# Fitting a Minibinder to an IrrE-like Domain

A surface that mixes charged side chains, nonpolar patches and exposed backbone poses a chemical problem: a binder must cover the nonpolar parts while replacing the water it strips from the polar ones. The site on the IrrE N-terminal-like domain-containing protein from Nesterenkonia cremea presented such a mixture to a minibinder of 69 residues.

Target sequence: MAETCLVSSNGGAFSKVEIDNDVDPAEYADFEKAVAEVDSKLPAVPAGRNPELRIRKLGRHNARGLFAADRNAVAVDVRTSEAYIHEMGHYYDHIVGENASLKQDFRSISRDYAAALKEPDSKRRQYLNTPTEQLARGFEVYAVERLGINNRLVRPEKFDDPDYAPFTQNPELKQRIFAFFDKTFS

Starting binder: SRREELRERLLDIFNDEDISDFLEKSPKEIEEMVDEILDNGSLNQVEIHLDMFEDDIFSALSSLLGMVN

Structure prediction before any mutation:
């Protein structure tokens, strides 16, 4: 169900902000405050490459967030707490880093993540080892542990989950992906 | 066929009005995108991501879109 969106500008981080007309204004104000705090700590968005932000419900499949590289756009549900930083990780990967997850400099990190991953189900293991998703999960850890983001848009209690454990339980691999982000997105 | 089955699953997701409006794509453009996903991604990878999305692993959708590039 498509909705008529209110268009607003969030200043230097986004080229356009669209808000579905059924979004609760109080929920949006709270979400906007949290996003602004996160964006002040994330790597600077390069001029001319600002993403669009859409705050909306994402269809009857109840998707909580989405990044579309060909549109340079992020969509999030105002009610989600963890999707924004994850999808911004995809933005930095594809736009700022020019598909950084697919480049040679990331391959050793991806391989070492895969070697550390403890997931017995073959399909889930293959999914978790998708380089773009490894990078985005590492970016969530980076946002909390290197950048100091600590508001409702992070879920550090999930960092003990098997999905994050290759980074959070291996300090050398964690430091390597943090250094990769510092180099690639600064 | 397996490809045709996966194609129908992708179309069901991406033709959702809220998703297709966000992508700014017509039904024909969605079909072209889905065919590109199936051409660029292996059928195993596409199926894995579809299975994960249907099990509420929401990031799988962004990853499917990344197969176009």

Every structure and outcome here reflects a computed view of the interface, not a laboratory measurement. At each step, a script made mutations in the parent sequence, meaning the best binder so far. Mutated positions always belong to the binder.

## Salt bridges and nonpolar patches

Step 1 combined K to S at position 25 with I to V at position 57. Both lay in binder loops, where K25 formed a salt bridge with target D70 and I57 rested against target Y127. The pair was flagged for a large predicted loss of affinity and discarded. S25 found no steady partner, and V57 lay against target H61 instead. Lost charge pairing or lost packing could each have contributed.

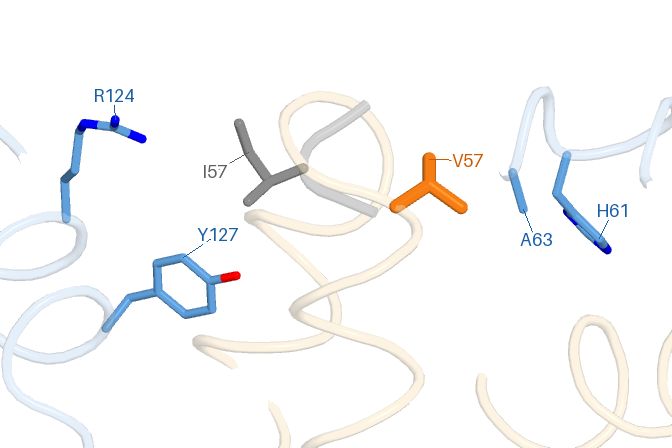
I to V at position 57 (old side chain gray, new orange), with target H61, A63, R124 and Y127 in blue. In every panel, a dashed line is a polar contact in that particular model; the discussion ignores those that don't recur across predictions.

Step 2 changed D to F at position 51, in helix 4, where the aspartate paired with target K123. The variant was predicted to underperform the parent sequence and was dropped. F51 made no lasting contact, and binder H49 lost its hydrogen bond to target T130. The mutation apparently gave up a salt bridge without burying the ring in return.

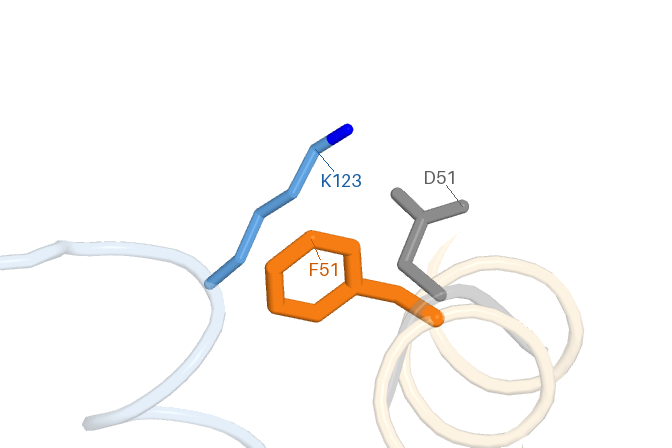
D to F at position 51, beside target K123.

## The target's strands and the binder's C-terminal end

Step 3 joined E to L at position 17 with L to H at position 65. E17, in helix 2, had no steady target contact, while L65, in helix 5, covered target L66 and A68. The computed change in binding was a large decrease, so the parent sequence stayed. L17 remained unengaged, and H65 reached only A68. A polar ring probably suited this nonpolar patch poorly, although the mutations were not tested separately.

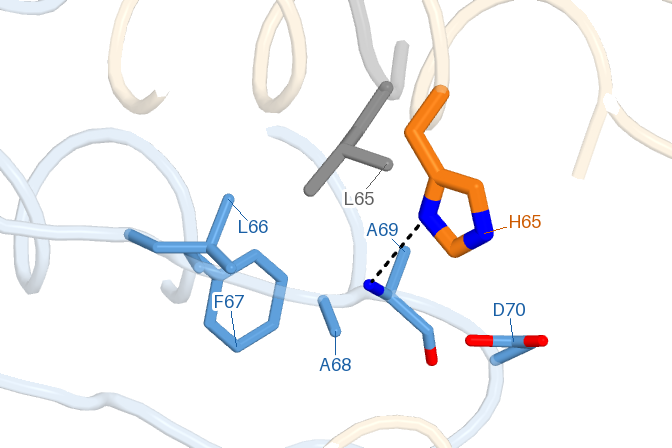
L to H at position 65, with target L66 through D70.

Step 4 changed G to N at position 66, a helix 5 site with no regular partner on the target. The mutation was expected to improve binding and entered the parent sequence. N66 hydrogen-bonded to the backbone of target F67 and A69 and leaned on target H94. An amide can both donate and accept hydrogen bonds, which likely suited this exposed backbone.

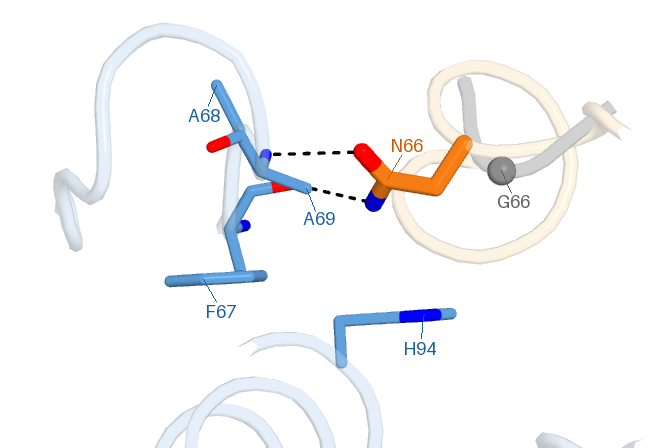
G to N at position 66, with target F67, A68, A69 and H94.

Step 5 changed N to Q at position 69, the terminal residue, which grazed target L102. If tested, the variant was predicted to come out about level with the parent sequence, and it was not kept. Q69 held no steady contact, suggesting that the original touch mattered little.

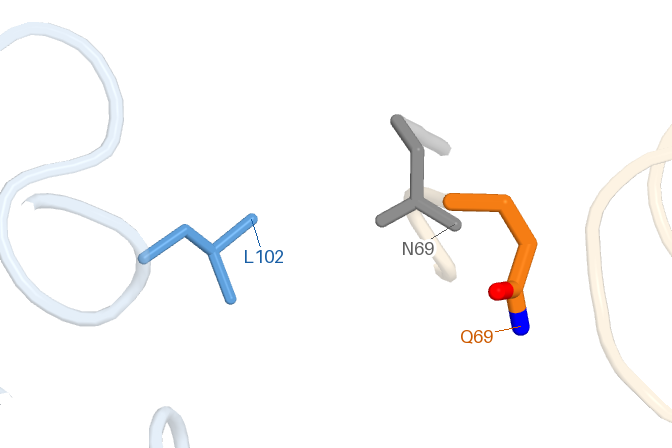
N to Q at position 69, with target L102.

Step 6 changed F to I at position 22, in helix 2. The ring had nestled among target R54, L66, A68, A73, V74 and A75, while its backbone bonded to target R71. Per the model, binding moved downward, and the mutation was rejected. I22 packed against only L66 and A75, its backbone bond switched to R54, and binder D18 lost its salt bridge to target R56. The smaller, branched side chain seemed unable to cover so broad a patch.

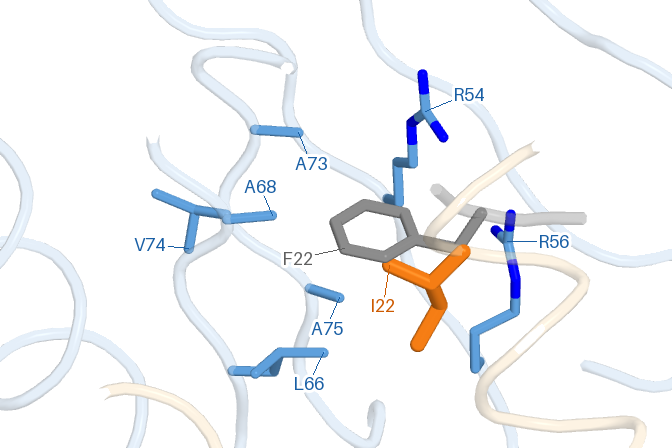
F to I at position 22, with target R54, R56, L66, A68 and A73 through A75.

## Helices 4 and 5 and the connecting loop

Step 7 made two helix 4 mutations, I to E at position 48 and F to Y at position 53. I48 had lain against target K123, Q126 and Y127, and F53 against target H61. The prediction flagged a loss of affinity, and neither was retained. E48 lost Y127, while Y53 added contact with target A63 and a hydrogen bond to the H61 backbone. The lost nonpolar packing may have outweighed those additions, but neither mutation was isolated.

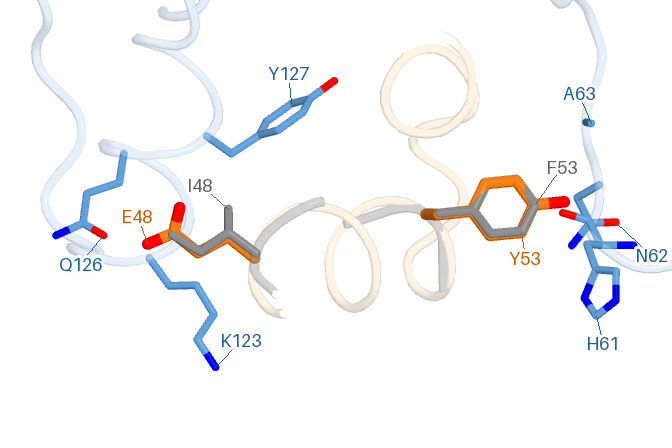
I to E at position 48 and F to Y at position 53, with target H61, A63, K123, Q126 and Y127.

Step 8 paired D to S at position 21 with S to R at position 62. D21, in helix 2, had formed salt bridges with target R54 and R56. S62, in helix 5, had touched target H90 and hydrogen-bonded to target E87 and the F67 backbone. The variant was predicted to fall far short of the parent sequence and was discarded. The binder shifted, with S21 hydrogen-bonding to R56 and R62 merely brushing target F67 through A69. Arginine was plausibly too bulky for the serine's site, and the lost salt bridges may have added to the cost.

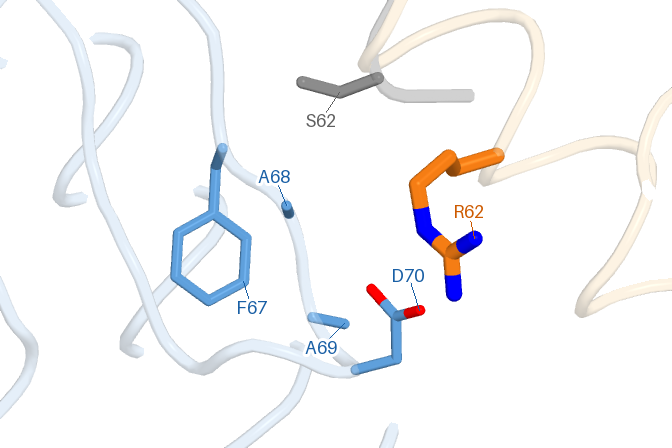
S to R at position 62, with the old binder laid onto the new pose beside target F67 through D70.

Step 9 altered the connecting loop with D to G at position 56 and I to Y at position 57. D56 had lacked a steady partner, and I57 had touched target Y127. The computed change in binding was an increase, and both mutations were carried forward with N66. G56 stayed unengaged, while Y57 kept Y127 and both packed against and hydrogen-bonded to target R124. A ring bearing a hydroxyl probably suited those neighbors, though glycine may also have eased the loop's turn.

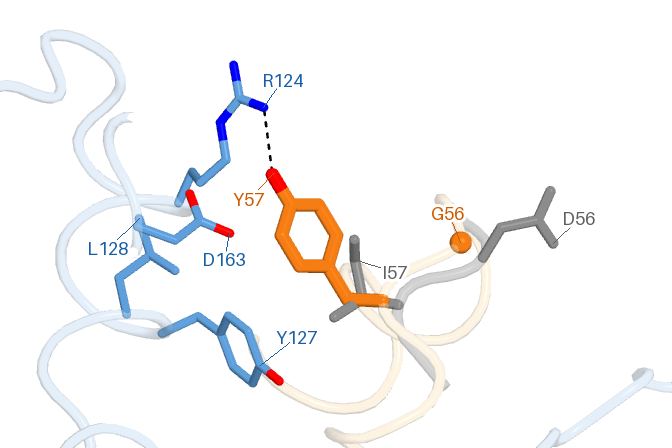
I to Y at position 57 and D to G at position 56, with target R124, Y127, L128 and D163.

Step 10 changed F to P at position 58, where the ring met target R64, E82 and A83. The mutation was expected to leave binding much as it was and was not adopted. P58 retained only R64. The other contacts apparently added little, and proline is often tolerated at the start of a helix, where this residue sat.

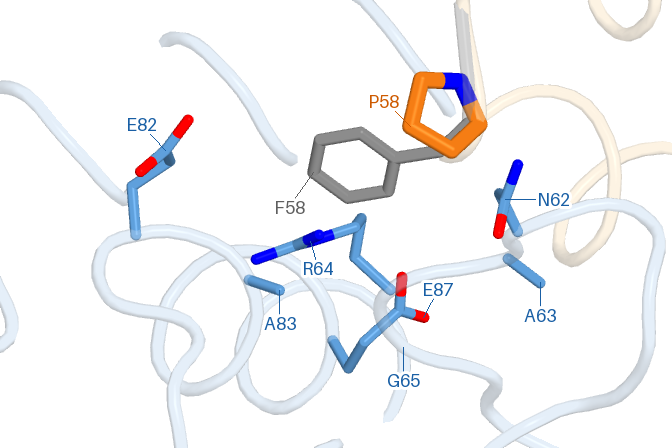
F to P at position 58, with target residues including R64, E82 and A83.

## Polar contacts and the ends of helix 5

Step 11 combined D to W at position 21 with S to Y at position 59. D21 had paired with target R54 and R56, while S59 had sat against target H86 and hydrogen-bonded to target Y127 and E133. If tested, the variant was expected to finish far behind the parent sequence, and it was dropped. The binder could not be placed reliably, so no new contacts could explain the result. Crowding and lost polar interactions were plausible at either site.

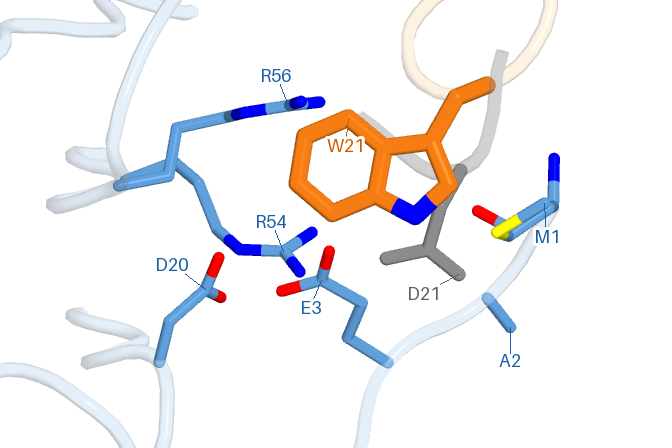
D to W at position 21, with target residues including R54 and R56.

Step 12 made A to P at position 60 and N to Q at position 69. A60 had touched target Y127 and bonded to it through the binder backbone, while N69 was now unengaged. Modelled binding moved neither clearly up nor down, and the parent sequence stood. P60, lacking an amide hydrogen, kept the packing without the bond, and Q69 skimmed target N99 and L102. That backbone bond seemed dispensable.

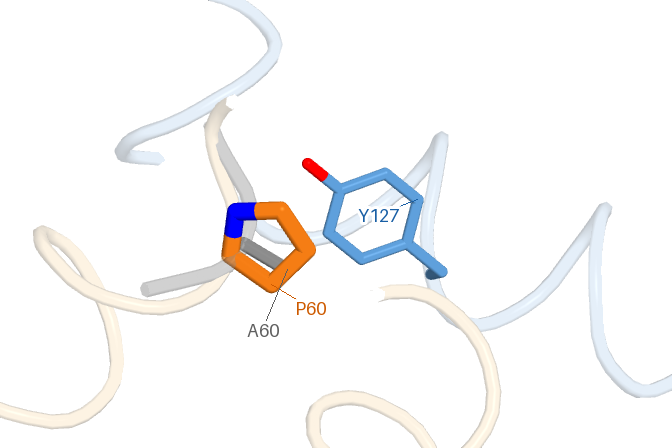
A to P at position 60, beside target Y127.

Step 13 joined A to V at position 60 with N to G at position 66. A60 had engaged target Y127, and N66 had engaged target F67, A69 and H94. The pair was flagged for a predicted affinity loss and rejected. V60 kept its packing but not the backbone bond, and G66 lost the asparagine's contacts. Given step 4, removing N66 was the likelier cause, though valine could have contributed.

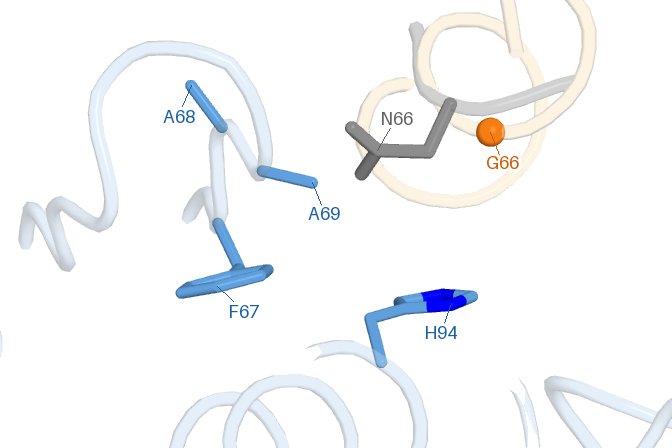
N to G at position 66, with target F67, A68, A69 and H94.

Step 14 applied N to Q at position 69 alone, replacing a residue with no steady contact. The variant was predicted to roughly match the parent sequence, which remained in place. Q69 was equally unengaged, consistent with a terminus that contributed little.

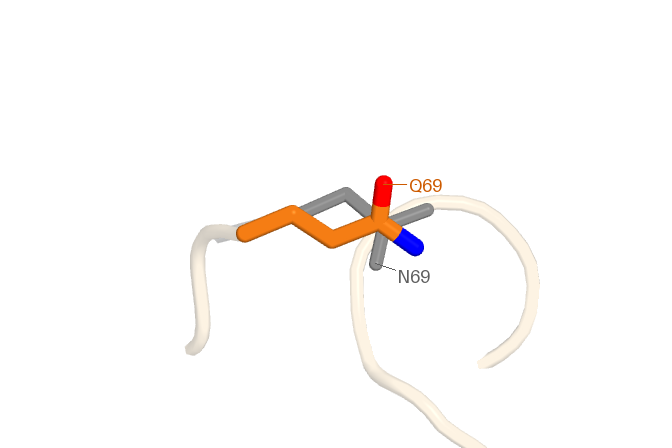
N to Q at position 69, with no target residue near enough to draw.

Step 15 applied A to P at position 60 alone, where alanine touched and hydrogen-bonded to target Y127. The computed change in binding was essentially none, and the mutation was not kept. P60 again preserved only the packing. Either the bond mattered little or proline's rigidity offset its loss.

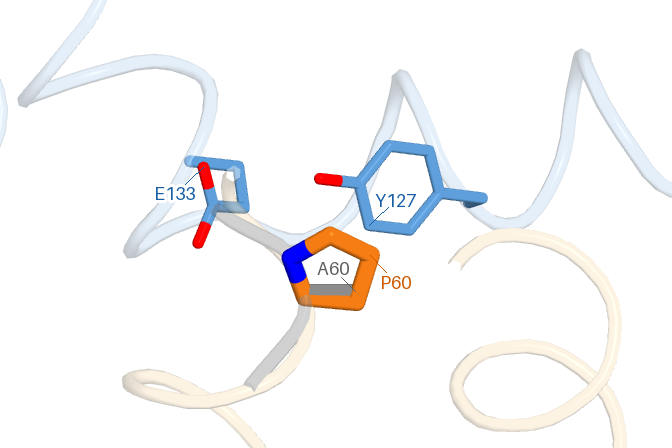
A to P at position 60, with target Y127 and E133.

## The whole interface

The best design came from step 9 and carried D to G at position 56, I to Y at position 57 and G to N at position 66. It was predicted to bind far better than the starting design, with a confidently modelled interface.

Final binder: SRREELRERLLDIFNDEDISDFLEKSPKEIEEMVDEILDNGSLNQVEIHLDMFEDGYFSALSSLLNMVN

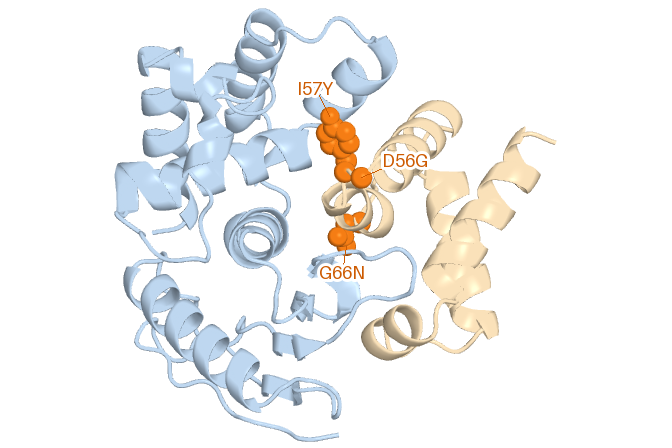
The final complex, with the target pale blue, the binder pale orange and side chains that differ from the start as orange spheres.

The clearest preferences came from single mutations. The predictions favored a broad aromatic ring at binder position 22 over the target's strands, an acid at 51 beside target K123, and an amide at 66 against the backbone of target F67 and A69.

Paired mutations suggested, less certainly, an acid at binder position 21 for target R54 and R56, a base at 25 for target D70, nonpolar side chains at 48 and 65, and small hydroxyl side chains at 59 and 62. They also favored tyrosine at 57, preceded by glycine, against target R124 and Y127.

Proline at binder position 58 or 60 and glutamine at 69 made little predicted difference. The predictions disfavored designs that gave up salt bridges, shrank the side chain at 22, put polar groups at 48 or 65, or placed bulky residues at 59 or 62.